The target is the Activator of Hsp90 ATPase homologue 1/2-like C-terminal domain-containing protein from Kribbella, possibly just one domain of it. The site is a patch of beta strands with an adjoining loop, and the binder is a 118-residue nanobody.

Target sequence: MQKMTVVVPLRPERATTVFTQALQLEGAVGTRLYDAAGAWRGTVSDWDPARSLSFTWHPDRDPQRADHVTVAFEPVADGTYLHLTTTGDGTYWQELLAELSSRG

Starting nanobody: EVQLQASGGGLVQPGGSLRLSCAASGITSSINSMSWYRQAPGKQREVVATIIGDDNTRYQDSVEGRFTISRDMAKNTVYLQMNSLKPEDTAVYFCNAFSVLGGPKSYWGQGTQVTVSS

Predicted structure:
């Protein structure tokens, strides 16, 4: 289990939108996540708008052997903290969160 | 479970100071951060100051330099020192504790009125 946190200078609703757009995710529980080439990378397993999002993550892997990722969106002064946990390797997520935190 | 008890509001003139206090009890080890929110008439509740852990602080631009959030870990109490108060700071102030253990959850104290008027 790896944990990481970044702050973005956005309200929780906007932070959720920016995060889900970065994953090309739109929809509800059961919605699939795809990469730019259209390959299935995961599935939304839980969604509480502007509060939390959970999904499976299995790029180039058997979907039954997926990582489980959860993001919590914490309102803070002048921003939102994104708390991400993953059961797998966190390198992709650290890079993604770093890119999101650099947006103004 | 976490319970929050806030106090310290009042009426002050512009340029004055107030100190708000918020005491936390219950399972306080689950708290990731504590914040002060405010809500002015006709506006949405907004977070003005946050302390993460014991010394990592964030402020809304409009209060930075005038407000200071701090925490006494021994007393499980968070404070908001409000200096150089302006009429636009008039609002009901609420303390909040946020936990991510077992999913995101907020705990709220009762509001305390702050009024800045000449």
């Amino acid at each position: 289990m790896q944990k990481m946190t970044v702050v973005v200078p956005l309200r929780p609703e906007r932070a959720t939108t920016v995060f889900t757009q970065a994953l090309q995710l739109e929809g509800a529980v059961g919605t699939r996540l795809y990469d730019a080439a259209g390959a299935w990378r995961g599935t939304v397993s839980d969604w509480d708008p502007a509060r939390s999002l959970s999904f499976t993550w299995h790029p180039d892997r058997d979907p039954q052997r997926a990582d489980h990722v959860t993001v919590a969106f914490e309102p803070v002064a002048d921003g939102t903290y994104l708390h991400l946990t993953t059961t797998g390797d966190g390198t992709y997520w650290q890079e993604l969160l770093a890119e999101l935190s650099s947006r103004g | 479970e976490v319970q929050l008890q806030a106090s310290g509001g009042g009426l002050v003139q512009p340029g004055g100071s107030l100190r708000l206090s918020c005491a936390a009890s219950g399972i306080t080890s689950s708290i990731n951060s504590m914040s002060w929110y405010r809500q002015a008439p006709g506006k949405q509740r907004e977070v003005v100051a946050t302390i993460i852990g014991d010394d990592n602080t964030r402020y809304q631009d409009s209060v930075e330099g005038r407000f200071t959030i701090s925490r006494d870990m021994a007393k499980n109490t968070v404070y908001l020192q409000m200096n150089s108060l302006k009429p636009e700071d008039t609002a009901v102030y609420f303390c909040n504790a946020f936990s991510v253990l077992g999913g995101p959850k907020s705990y709220w104290g009762q509001g305390t009125q702050v009024t800045v008027s000449s």

Every structure and binding effect here is computed, and however plausible, none has been measured. Numbering runs sequentially along each chain rather than following an antibody scheme.

In the starting model, the nanobody's CDR3 lies on the target's strands, while CDR2 and nearby framework residues reach the loop at target Ala77 and Asp78. Each candidate changes the nanobody and is compared with the reference, meaning the best design so far, which is initially the starting sequence.

The first candidate has phenylalanine in place of Tyr59 and serine in place of Pro104. Tyr59, in CDR2, only grazes target Ala77 and Asp78. Pro104, in CDR3, rests against target Ser52 and Ala72, and its backbone hydrogen-bonds to target Arg51. By the model, this candidate is less likely to bind, and it has no reliable pose. Serine may loosen a loop that proline holds in shape, though the two changes cannot be separated.

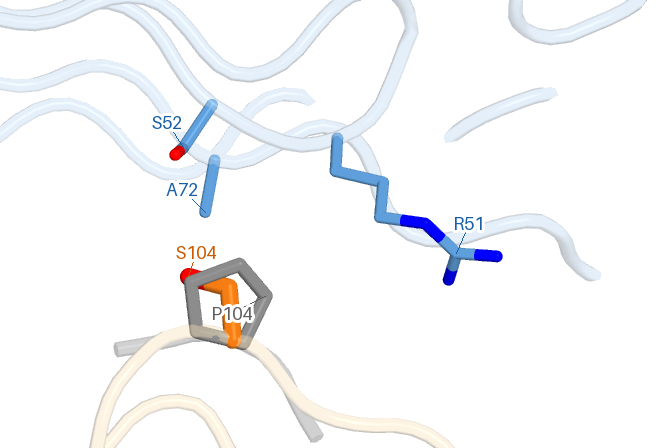
Serine in place of Pro104 near target Arg51, Ser52 and Ala72, with the old side chain gray, the new one orange and target residues blue. In every panel, a dashed line is a polar contact in that particular model; the discussion ignores those that don't recur across predictions.

Next come tyrosine in place of Phe98, a CDR3 residue lying against target Glu74, and lysine in place of Pro104, beside target Arg51. The pair is computed to be strongly unfavorable, with no dependable placement on the target. Lysine could be repelled by the arginine, or tyrosine's hydroxyl could lack room.

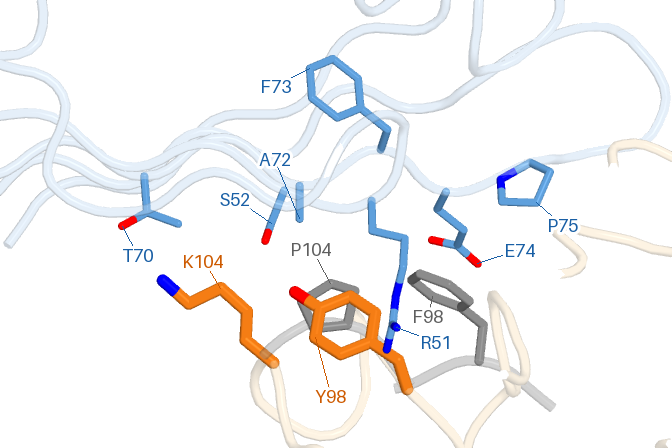
Lysine in place of Pro104 and tyrosine in place of Phe98, with target Arg51, Ser52, Ala72 and Glu74.

Arginine in place of Tyr59, at the fringe of the target loop, is combined with isoleucine in place of Phe98, on target Glu74. The model makes this candidate much less likely to bind and cannot position it convincingly. Isoleucine is still hydrophobic, but its branched shape may substitute poorly for a flat ring.

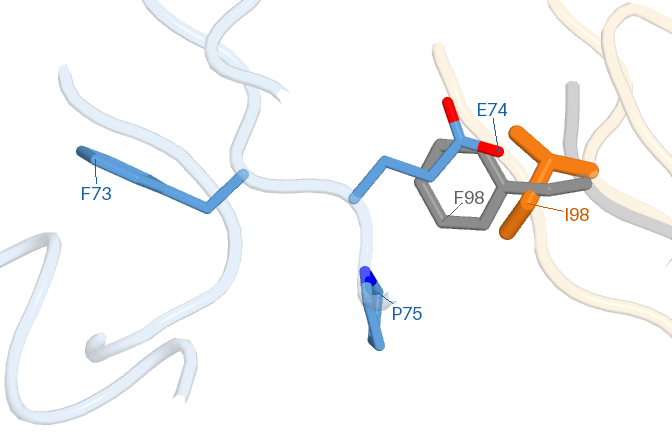
Isoleucine in place of Phe98, beside target Phe73, Glu74 and Pro75.

Another candidate carries phenylalanine in place of Ser35, a CDR1 residue with no consistent target contact, and lysine in place of Tyr59, which skims the target loop. The result is computed to be unfavorable, and the docking is uncertain. Lost contacts hardly explain this, but a large ring at 35 might crowd its neighbors.

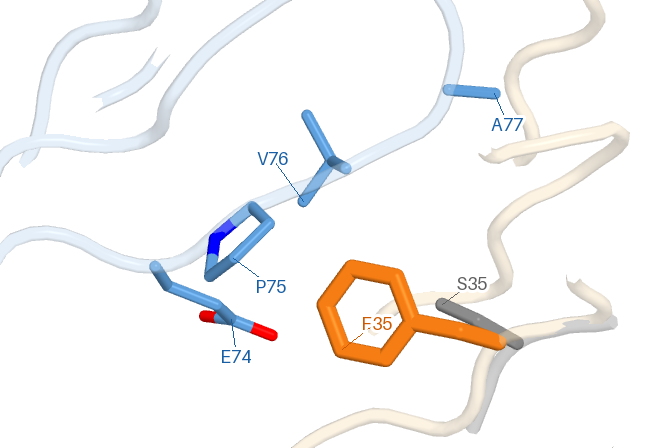
Phenylalanine in place of Ser35, near target Glu74 through Ala77.

With glutamine in place of Phe98 and aspartate in place of Pro104, the residues resting on target Glu74 and on target Ser52 and Ala72 both turn polar. Binding becomes far less likely, by the model, and no clear pose emerges. Aspartate could in principle pair with target Arg51, but any such benefit seems outweighed by the loss of one or both rings.

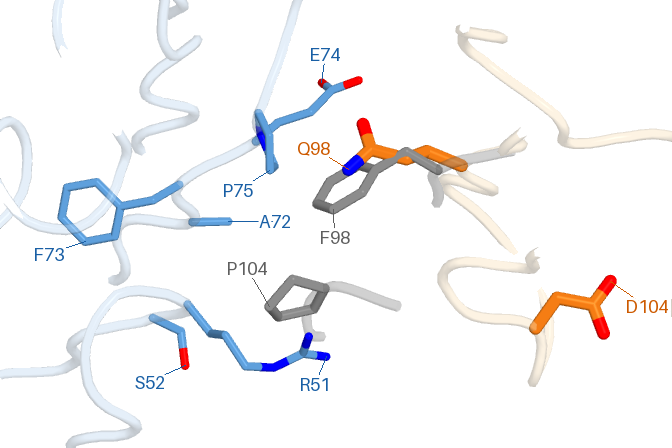
Aspartate in place of Pro104 and glutamine in place of Phe98, with target Arg51, Ser52, Ala72 and Glu74.

Now take threonine in place of Ser33, which hydrogen-bonds from CDR1 to target Glu74, and glycine in place of Pro104, next to target Arg51 and Ser52. This combination is computed to be unfavorable, leaving the binding geometry unresolved. Threonine keeps a hydroxyl but adds a methyl that may not fit, while glycine could make CDR3 too flexible.

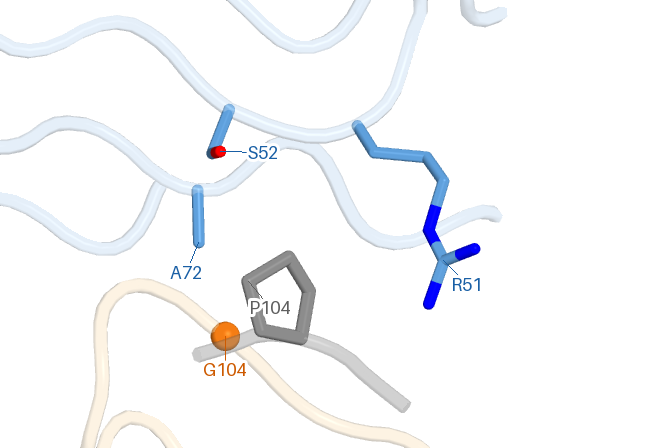
Glycine in place of Pro104, near target Arg51, Ser52 and Ala72.

Valine in place of Ser35, which has no regular target partner, accompanies tyrosine in place of Phe98, against target Glu74. By the model, the nanobody is much less likely to bind, and its placement is unreliable. Both candidates containing Tyr98 fare similarly, which casts suspicion on the added hydroxyl without isolating it.

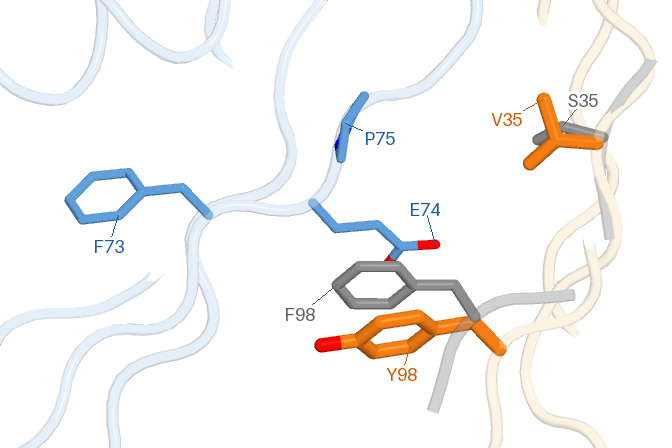
Tyrosine in place of Phe98 and valine in place of Ser35, with target Phe73, Glu74 and Pro75.

In CDR2, the next candidate has tyrosine in place of Arg58 and tryptophan in place of Tyr59. Arg58 lies against target Val7 and Ala77 and hydrogen-bonds to the backbone of Ala77 and Asp78, a loop that Tyr59 merely brushes. The computed effect is strongly unfavorable, with no trustworthy pose. Two bulky aromatics may be unable to approach the loop closely enough for backbone hydrogen bonding.

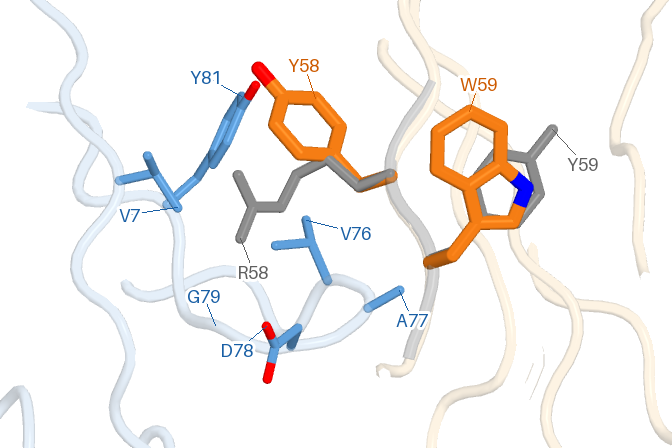
Tyrosine in place of Arg58 and tryptophan in place of Tyr59, near target Val7, Ala77 and Asp78.

Asparagine in place of Phe98, the ring on target Glu74, is then tried alone. It leaves the nanobody far less likely to bind, by the model, and without a settled orientation. This time the effect belongs to position 98. A small amide presumably cannot supply the broad nonpolar surface of phenylalanine.

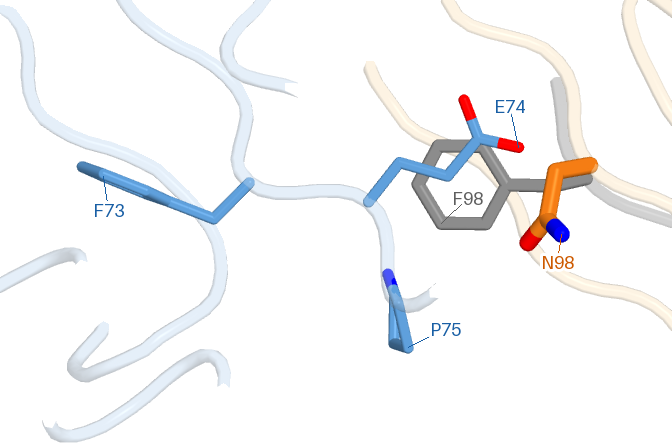
Asparagine in place of Phe98, beside target Phe73, Glu74 and Pro75.

The following candidate has tyrosine in place of Ser35, which makes no lasting target contact, and arginine in place of Thr50. That CDR2 threonine touches target Val76 and hydrogen-bonds to the backbone of Ala77. Together the changes are computed to be very unfavorable, and no credible complex forms. Both add considerable bulk, which may hold the nanobody off the target.

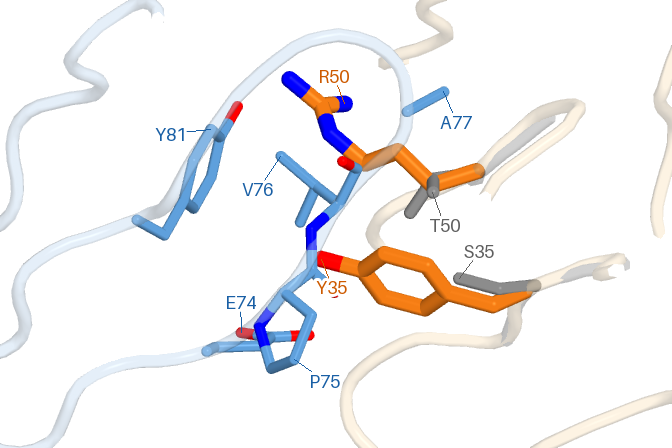
Arginine in place of Thr50 and tyrosine in place of Ser35, with target Glu74, Val76, Ala77 and Tyr81.

Two neighbors in CDR2 change next, with leucine in place of Ile52, which leans on target Tyr81, and aspartate in place of Gly53, which has no stable target contact. This candidate is more likely to bind, by the model, and becomes the reference. Leu52 reaches target Thr5 as well as Tyr81, and Asp53 forms a salt bridge with target Lys3. Elsewhere, Phe98 gains contact with target His83, and Val100 replaces Pro104 against target Ala72, while Thr50 loses its hydrogen bond. The charge pair and wider packing are both plausible causes, and neither is isolated.

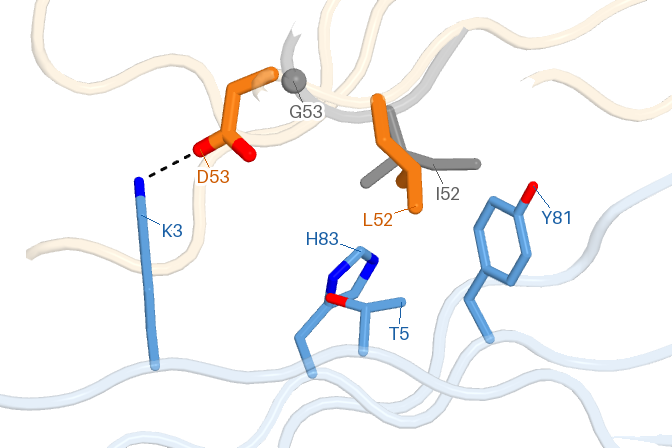
Leucine in place of Ile52 and aspartate in place of Gly53, with target Lys3, Thr5, Tyr81 and His83.

With Leu52 and Asp53 carried forward, the next change is arginine in place of Phe98, which now touches target Glu74 and His83. It is computed to be highly unfavorable, and the model finds no convincing pose. A positive charge beside a glutamate looks attractive, but this spot apparently needs the ring's packing more than a potential salt bridge.

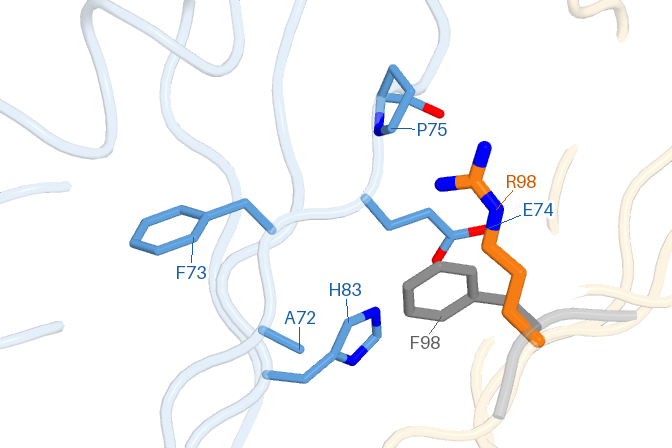
Arginine in place of Phe98, near target Ala72, Glu74 and His83.

Another single change is asparagine in place of Arg58. In the current reference, the arginine contacts target Val7 and Val76 and hydrogen-bonds to the backbone of Ala77 and Asp78. The change is computed to be favorable, so Asn58 joins the reference. It retains only the Val76 contact and the bond to Ala77, so the contacts alone do not explain the gain. Perhaps a short amide makes that bond at less cost than immobilizing a long, charged chain.

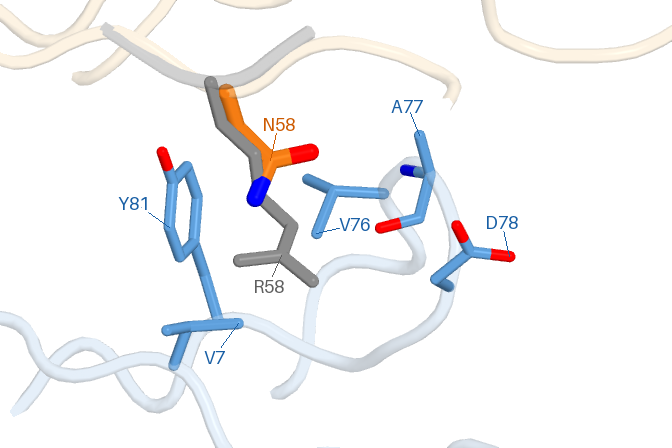
Asparagine in place of Arg58, with target Val7, Val76, Ala77, Asp78 and Tyr81.

Asparagine in place of Ser35, which now just reaches target Glu74, comes with histidine in place of Phe98, now against target Ala72, Glu74 and His83. The model rates binding as much less likely and gives no secure placement. Histidine is flat and aromatic, but may be too small and polar here. Asn35 could also contribute.

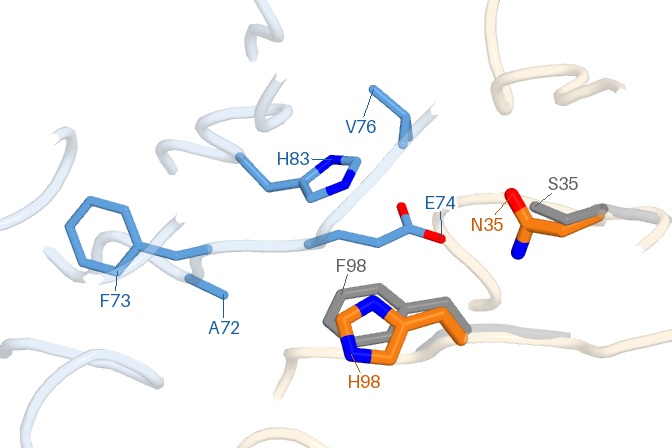
Histidine in place of Phe98 and asparagine in place of Ser35, near target Ala72, Glu74 and His83.

The next candidate puts isoleucine in place of Leu52, undoing the earlier change at target Thr5 and Tyr81, and glutamine in place of Phe98, at target Ala72, Glu74 and His83. This is computed to be strongly unfavorable, and the pose is indeterminate. Given the asparagine result at 98, glutamine could account for it all, so little is learned about position 52.

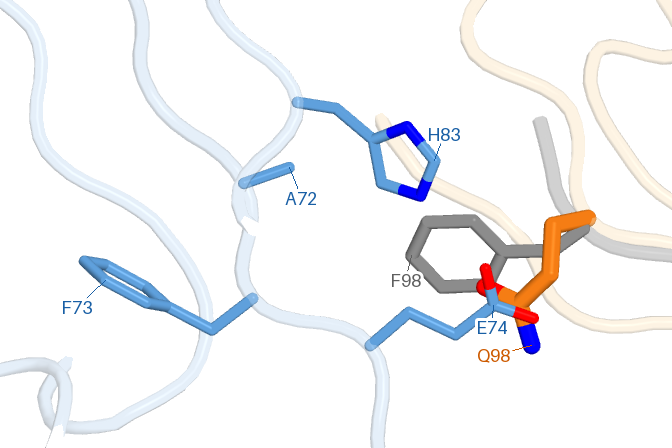
Glutamine in place of Phe98, beside target Ala72, Glu74 and His83.

Valine in place of Phe98 is tried by itself, at the same patch of target Ala72, Glu74 and His83. By the model, it makes binding far less likely, with no well-defined complex. Being hydrophobic is evidently insufficient, probably because valine is too short to span these residues.

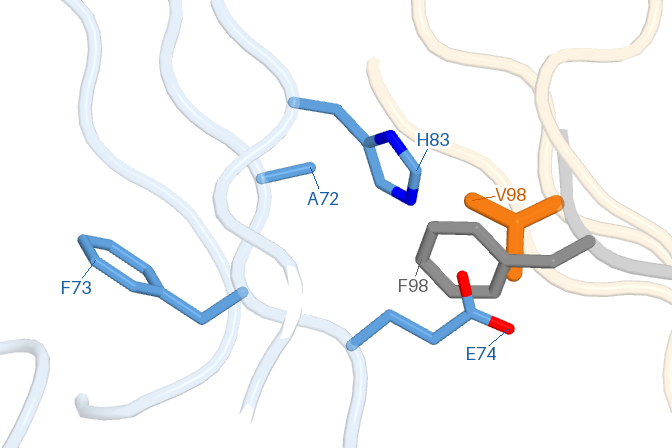
Valine in place of Phe98, near target Ala72, Glu74 and His83.

Then comes alanine in place of Asn58, whose side chain sits at target Val76 and which hydrogen-bonds to the backbone of Ala77. The change is computed to be very unfavorable. Ala58 has neither interaction and only brushes target Asp78 and Tyr81. This suggests that shortness alone is not asparagine's advantage, and that the position needs to reach and bond to the loop.

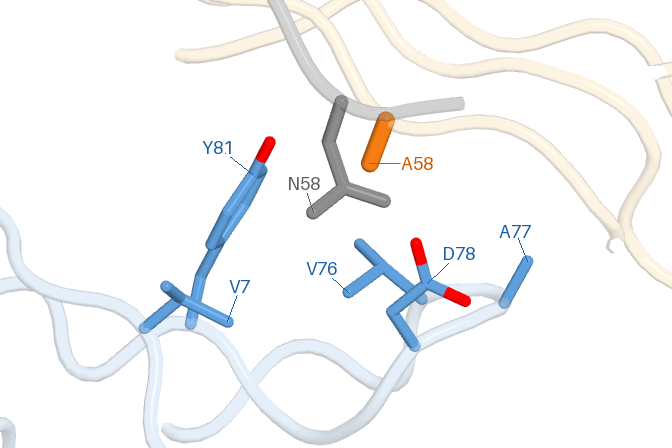
Alanine in place of Asn58, with target Val76, Ala77, Asp78 and Tyr81.

Serine in place of Thr50, which now contacts target Val76 and Tyr81, is paired with valine in place of Tyr59, which grazes target Ala77. The model finds this candidate more likely to bind, and it takes over as the reference. Ser50 keeps only Tyr81, and Val59 remains peripheral. The gains appear nearby: Asn58 adds target Tyr81, framework Gln60 meets target Ala77, and the backbone of framework Asp61 hydrogen-bonds to target Asp78. One or both smaller side chains may let this face settle closer to the loop.

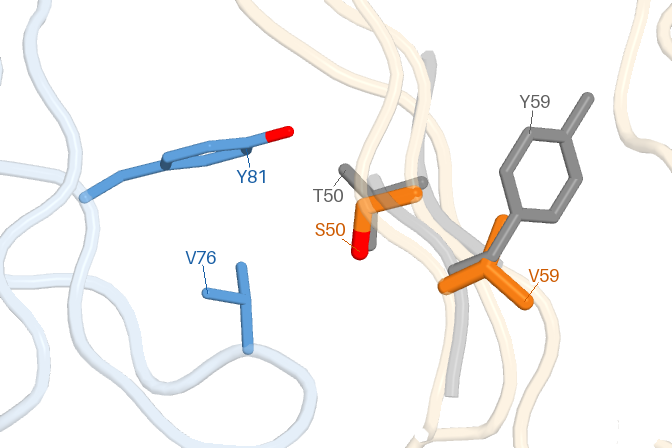
Serine in place of Thr50 and valine in place of Tyr59, with target Val76 and Tyr81.

On that background, a candidate has valine in place of Asn58 and leucine in place of Phe98. Asn58 touches target Val76 and Tyr81 and bonds to the Ala77 backbone, while Phe98 covers target Ala72, Glu74 and His83. The pair is computed to be strongly unfavorable and yields no reliable pose. Valine's side chain cannot hydrogen-bond and leucine lacks a flat ring, so either could be responsible.

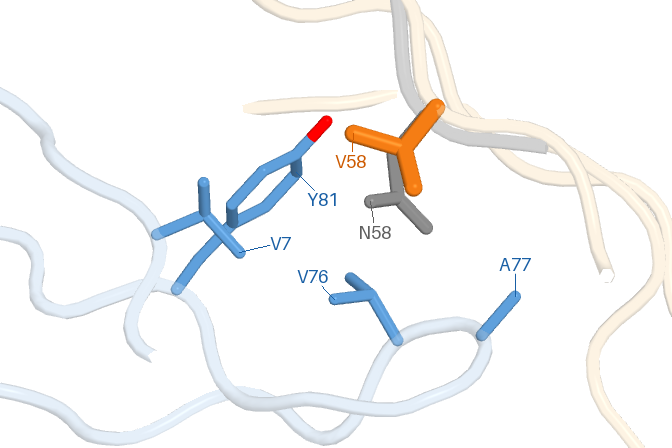
Valine in place of Asn58, near target Val7, Val76, Ala77 and Tyr81.

The best design overall therefore carries Ser50, Leu52, Asp53, Asn58 and Val59, all in CDR2. By the model, it is far more likely to bind than the starting nanobody, and its interface is predicted with confidence.

Final nanobody: EVQLQASGGGLVQPGGSLRLSCAASGITSSINSMSWYRQAPGKQREVVASILDDDNTNVQDSVEGRFTISRDMAKNTVYLQMNSLKPEDTAVYFCNAFSVLGGPKSYWGQGTQVTVSS

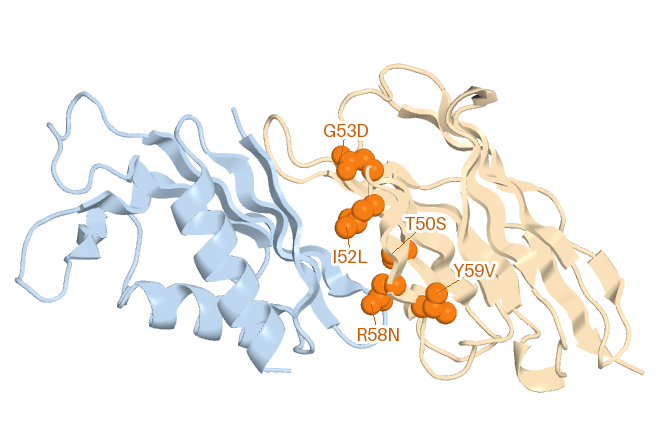
The whole final complex, with the target pale blue, the nanobody pale orange and side chains that differ from the start as orange spheres.

For this target, the predictions favor phenylalanine at binder position 98, lying across target Ala72, Glu74 and His83, with Val100 alongside. Every candidate replacing it falls far behind, including asparagine, arginine and valine on their own. They also favor keeping Ser33 hydrogen-bonded to target Glu74 and Pro104 against target Ser52, although those positions are only changed in pairs.

In CDR2, the favored arrangement is leucine at 52 against target Thr5 and Tyr81, with aspartate at 53 facing target Lys3. Position 58 does best with a compact hydrogen-bonding side chain, asparagine, at the backbone of target Ala77. Serine at 50 and valine at 59 are favored together, with framework Val47, Gln60 and Asp61 meeting the target from Val76 to Asp78, though Asp61 still puts a negative charge near that aspartate.

The predictions argue against losing the ring at 98 or trimming 58 to alanine. More tentatively, since the evidence comes from paired changes, they discourage extra bulk at 35 and 50 and large aromatics at both 58 and 59.